User: The target is a bacterial protein with a cyclophilin TM1367-like domain.

Its sequence, possibly just one domain of the protein: MTHRIRITAGEIGLSAALNQTDTAQALLAALPLEAPANRWGAEIYFSIPVEREGAPDARAEMEVGELGYWPPGRAFCIFFGPTPASHGDEPRAASPVNPVGRVLDDPTRLEEVPDGAIVRIELAE

The starting design, a 64-residue minibinder: QSKEERKEEYEDLREVLIVQMEKLERLLASGNVSEETRKEIEQTMKFINFLIDALEEEIEEMAQ

Computed backbone of the complex, before any changes:
Amino acid sequence: MTHRIRITAGEIGLSAALNQTDTAQALLAALPLEAPANRWGAEIYFSIPVEREGAPDARAEMEVGELGYWPPGRAFCIFFGPTPASHGDEPRAASPVNPVGRVLDDPTRLEEVPDGAIVRIELAE
Amino acid sequence: QSKEERKEEYEDLREVLIVQMEKLERLLASGNVSEETRKEIEQTMKFINFLIDALEEEIEEMAQ
Repeated sequence: MTHRIRITAGEIGLSAALNQTDTAQALLAALPLEAPANRWGAEIYFSIPVEREGAPDARAEMEVGELGYWPPGRAFCIFFGPTPASHGDEPRAASPVNPVGRVLDDPTRLEEVPDGAIVRIELAE
Repeated sequence: QSKEERKEEYEDLREVLIVQMEKLERLLASGNVSEETRKEIEQTMKFINFLIDALEEEIEEMAQ
């Protein structure tokens, strides 16, 4: 069973789902989370109190709407379009991230979220 | 992956990021970039600093 979460970023609210990976379970146990957004192209990231090593399915090329965990930075990542690391239109992290889920609504709405906006991640009803 | 292998991997990544930071600093200093490109470079430098800081903390913890 996937777990539904709500992502609130500034005025934008989105539904998302965590997958069944060990990394996603650790993230679930740490909710709720709140931090100022950092932008890197069409990526939002911030540190979280979760320590996990790289997963066997870690990858740098992501999908639009995917959620990730970046082990070196202990960072939660939301990918919604190209980043400065992208080779084309694909979301791309600087190094492999553990996929932990995906946004269920239109993730391109996050383009409106400015750097520094408060992002909150919490269990959904 | 051993603790020592992970530490070496993080040190290598940190070194790569420092070199990338230096390249971006030179590009900004050249003045040959558009305003849009300048903003993207500045976001990338902020991101690289975030990663370097995080890696330095991890490396320090592993050295204990």

What is the site like?

Advisor: The target's strands present aromatic W40, Y45 and W70, along with N38, E43, R74 and A75. P72 and G73 lie in a helix, and loops contribute residues including G41, E53, P84, A94 and D115. All structures and binding outcomes here are computational predictions, not assay results.

User: Is binding lost with T44->V in the binder?

Advisor: Yes, predicted binding declines. Valine replaces a hydroxyl with a methyl group on helix 2. Neither design can be placed reliably on the target, so contacts cannot explain the decline. The starting design remains the incumbent, the best so far.

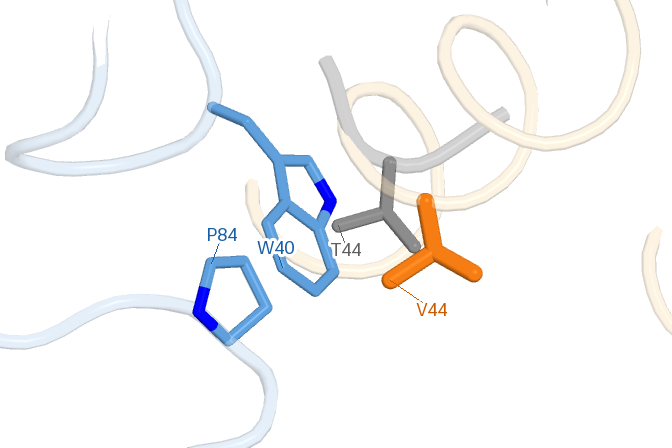
T44->V beside target W40 and P84, with the old side chain gray, the new one orange and target residues blue. Only one of the repeated predictions is pictured each time, with dashes for its possible hydrogen bonds; the text counts only contacts that most of the models share.

User: Is this binder improved by F47->K?

Advisor: It appears so in the predictions, and this mutant becomes the incumbent. The binder now has a well-defined placement, with K47 on helix 2 lying against target W40, Y45 and W70 and forming a salt bridge to E43. Lysine probably suits this spot because its hydrocarbon stem can rest on aromatic rings while its tip pairs with an acid, which phenylalanine cannot do.

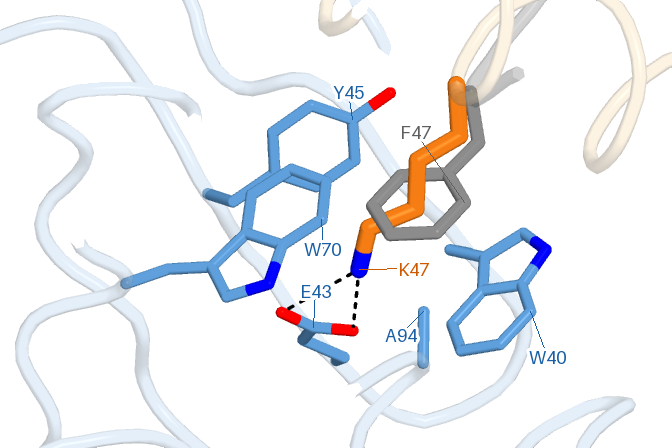
F47->K with target W40, E43, Y45 and W70.

User: Should Q43->I go into the affinity-maturation round?

Advisor: No; it is predicted to undermine binding. Binder Q43, on helix 2, touches target W40 and hydrogen-bonds to the backbone of G41. With isoleucine, the placement becomes uncertain. Its side chain cannot make that hydrogen bond, a plausible reason for the loss.

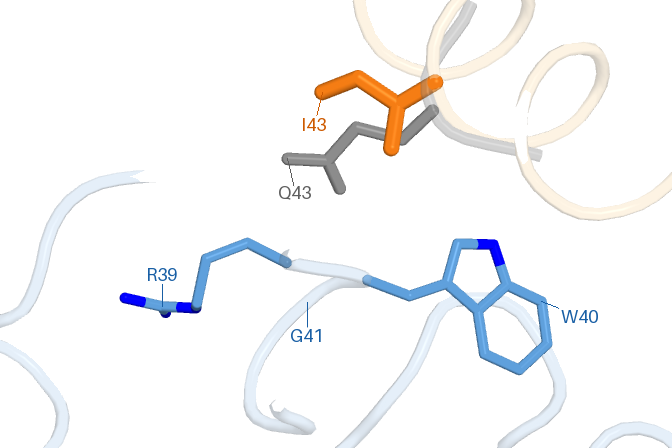
Q43->I near target R39, W40 and G41.

User: Tell me what T44->M does to affinity for the target.

Advisor: It lowers predicted affinity sharply. In the incumbent, T44 hydrogen-bonds to target W40, whereas the mutant has no dependable binding mode. Methionine removes the hydroxyl and adds length, and either could be responsible.

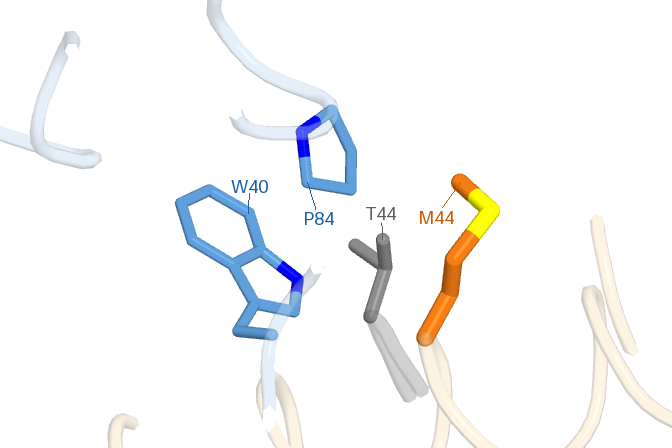
T44->M beside target W40 and P84.

User: Does K46->R compromise binding relative to the incumbent?

Advisor: No, it roughly matches it in the predictions. On helix 2, K46 forms a salt bridge with target D115 and both touches and hydrogen-bonds to N38. Arginine retains only the salt bridge, suggesting that the N38 contacts are dispensable. With no clear gain, lysine stays.

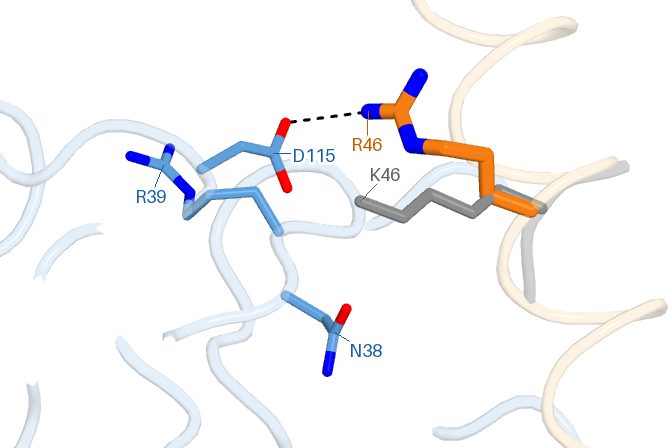
K46->R with target N38, R39 and D115.

User: Is binding lost with K47->H?

Advisor: Yes, computed binding declines. Lysine's contacts with target W40, Y45, W70 and E43 give way to an uncertain placement. Histidine is shorter and mostly uncharged at neutral pH, so, like phenylalanine, it is probably a poor partner for E43.

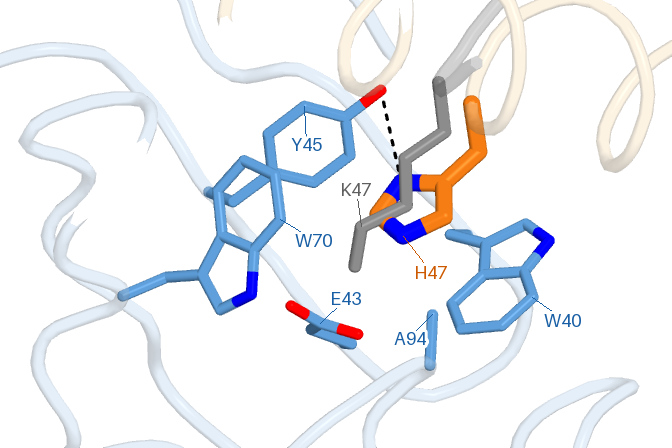
K47->H among target W40, E43, Y45 and W70.

User: Is this binder improved by F50->W?

Advisor: It appears not; modelled binding worsens. F50, on helix 2, nestles against target Y45, S47, W70, G73 and A75. The tryptophan mutant cannot be positioned with confidence, perhaps because its larger ring system does not fit among those residues.

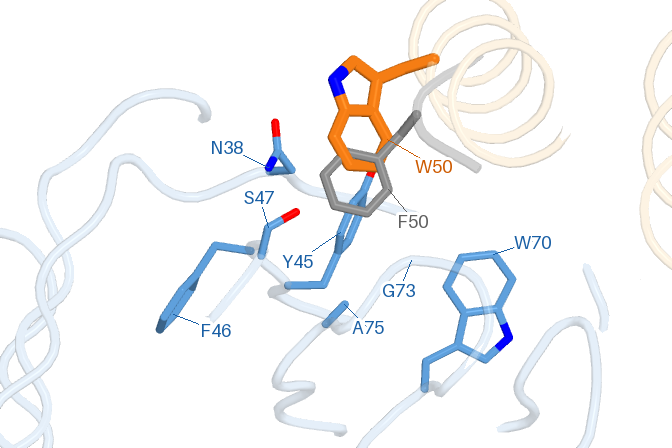
F50->W with target Y45, S47, W70, G73 and A75.

User: Should L51->M go into the affinity-maturation round?

Advisor: Yes; it is predicted to boost binding greatly, and it joins K47 in the incumbent. Leucine at this helix 2 position touches target W70 and P72, while methionine touches W70 and A94.

Other contacts shift too. Binder A54 moves from target G73 to W70, binder E58 trades packing against R74 for P72, and binder F50 loses S47. The flexible, unbranched methionine may let the helix settle better around W70.

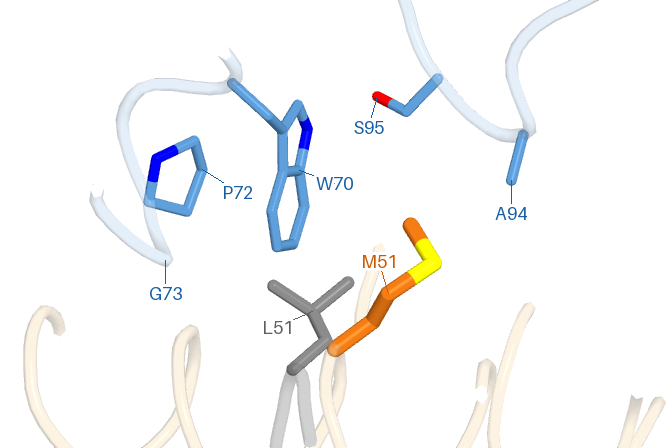
L51->M near target W70, P72 and A94.

User: Tell me what T44->M does to affinity in this new incumbent.

Advisor: It again lowers predicted affinity sharply. Methionine reaches target P84 but gives up threonine's hydrogen bond and packing with W40, and binder E40 loses its own contact with P84. The new hydrophobic contact seems a poor exchange for the W40 interaction.

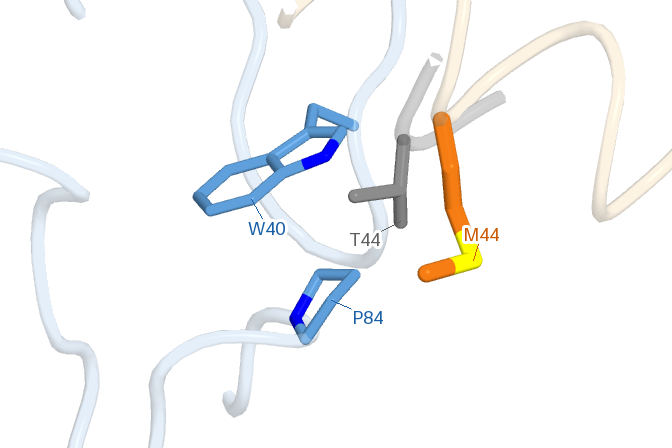
T44->M with target W40 and P84.

User: Does F50->L compromise binding relative to the incumbent?

Advisor: Yes, severely, according to the predictions. Phenylalanine contacts target Y45, W70, G73 and A75, but the leucine mutant has no reliable placement. Hydrophobicity alone looks insufficient. Given the tryptophan result, both ring shape and size probably matter.

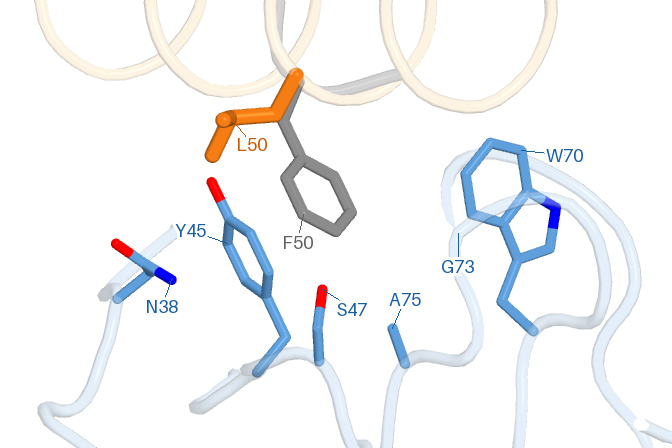
F50->L laid onto the earlier design's pose, with target Y45, W70, G73 and A75.

User: Is binding lost with Y10->M?

Advisor: Yes, predicted binding falls steeply. Y10 reaches from helix 1 to rest against target P72. Methionine finds no consistent partner, and binder E58 also loses touch with P72. Aromatic rings often stack well on proline, so tyrosine may steady this part of the interface.

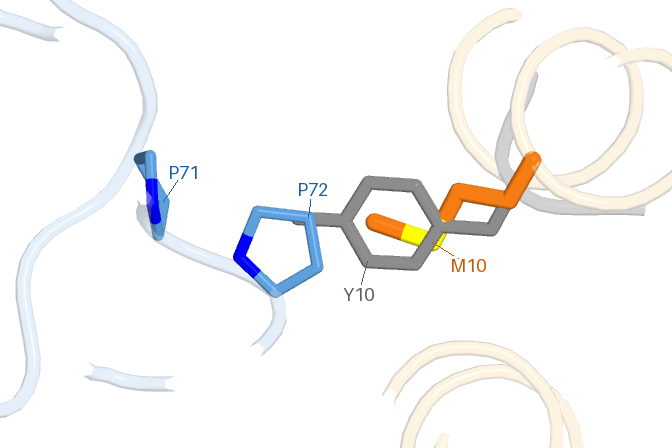
Y10->M beside target P71 and P72.

User: Is this binder improved by E40->T?

Advisor: It appears not; computed binding hardly changes. Both side chains touch target P84 from helix 2, which suggests that the negative charge contributes little. The incumbent keeps E40.

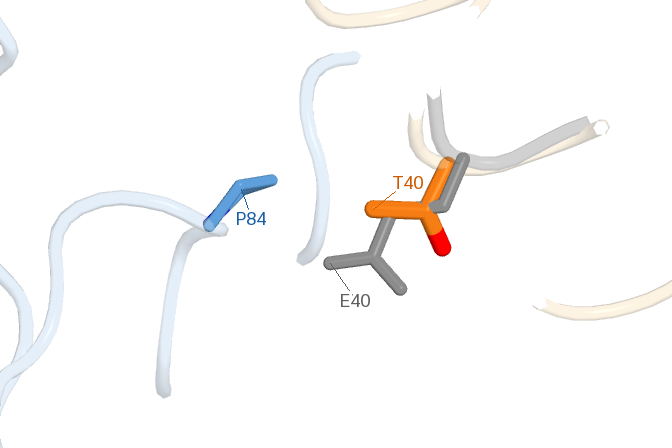
E40->T next to target P84.

User: Should R6->Y go into the affinity-maturation round?

Advisor: No; it is expected to weaken binding. R6, on helix 1, forms a salt bridge with target E53. Tyrosine instead hydrogen-bonds to the backbone of target G54, which apparently does not make up for the lost charge pair.

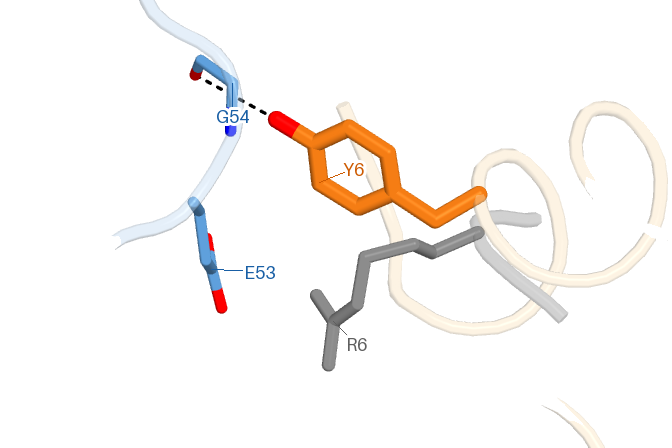
R6->Y with target E53 and G54.

User: Tell me what T44->S does to affinity for the target.

Advisor: It raises predicted affinity, so S44 joins K47 and M51 in the incumbent. Serine keeps the hydrogen bond to target W40 without threonine's packing against it. Binder L55 gains contact with target W70, while binder E40 loses P84.

Valine and methionine both lack a hydroxyl and both fare worse, so the hydrogen bond looks like the useful feature. Dropping threonine's methyl may give the helix room to adjust.

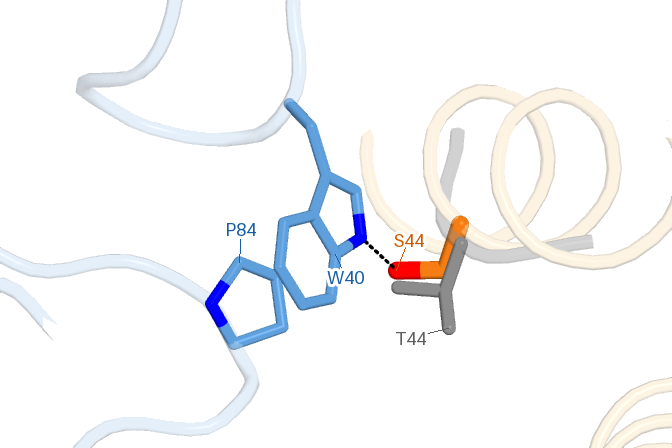
T44->S beside target W40 and P84.

User: Does F50->Q compromise binding relative to the incumbent?

Advisor: Yes, modelled binding suffers badly. Without the ring against target Y45, W70, G73 and A75, the binder's position becomes unclear. Polar, flexible glutamine is probably a poor match for this largely nonpolar patch.

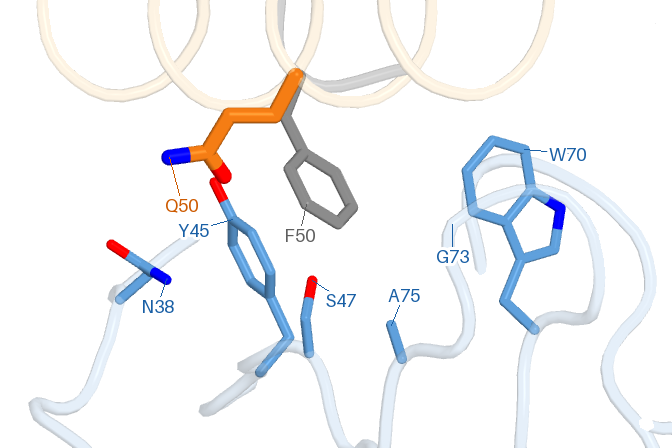
F50->Q laid onto the earlier design's pose, with target Y45, W70, G73 and A75.

User: Is binding lost with M51->L?

Advisor: Yes, predicted binding drops markedly, so methionine stays. Leucine still touches target W70 but not A94, and binder L55 loses its W70 contact. Methionine's advantage thus holds with either threonine or serine at binder position 44, consistent with a benefit from its longer reach.

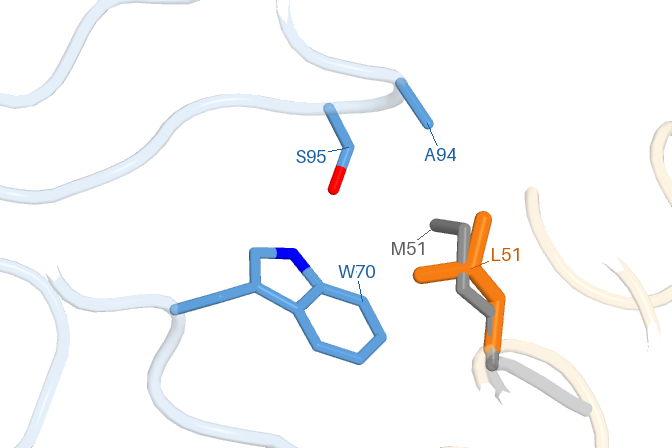
M51->L near target W70, A94 and S95.

User: Which design is best overall?

Advisor: The one carrying T44->S + F47->K + L51->M. It is predicted to bind far better than the start, with a confidently modelled interface.

Its sequence: QSKEERKEEYEDLREVLIVQMEKLERLLASGNVSEETRKEIEQSMKKINFMIDALEEEIEEMAQ

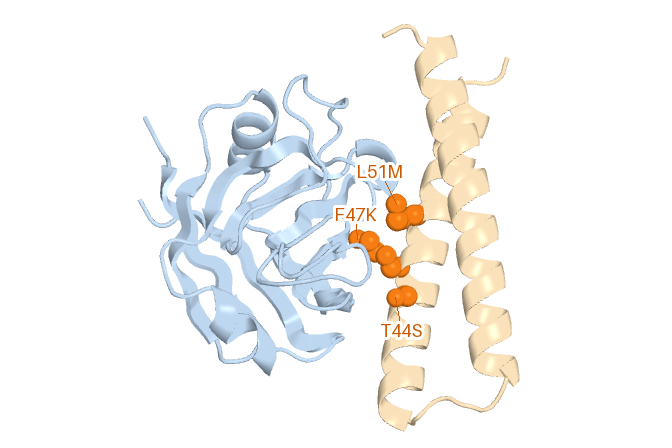
The whole final complex, with the target pale blue, the binder pale orange and side chains that differ from the start as orange spheres.

User: What does this target want from a binder?

Advisor: The predictions favor a helix laid across target W40, Y45 and W70. On that helix, they favor glutamine at 43 for the target's G41 backbone and a small hydroxyl side chain at 44, preferably serine, for W40. Lysine at 47 combines aromatic contact with a salt bridge to E43, phenylalanine at 50 fits against Y45, W70, G73 and A75, and methionine at 51 spans W70 and A94.

Helix 1 adds support, with arginine at 6 for target E53 and tyrosine at 10 for P72. Binder A54 and L55 also touch W70 and P72, and binder E58 touches P72 and pairs with R74, though these positions are untested. There is latitude for threonine at 40 and arginine at 46.

The predictions argue against nonpolar replacements at 43 or 44, phenylalanine or histidine at 47, and leucine at 51. They also disfavor a larger, aliphatic or polar substitute for F50, and giving up the charge at 6 or the ring at 10.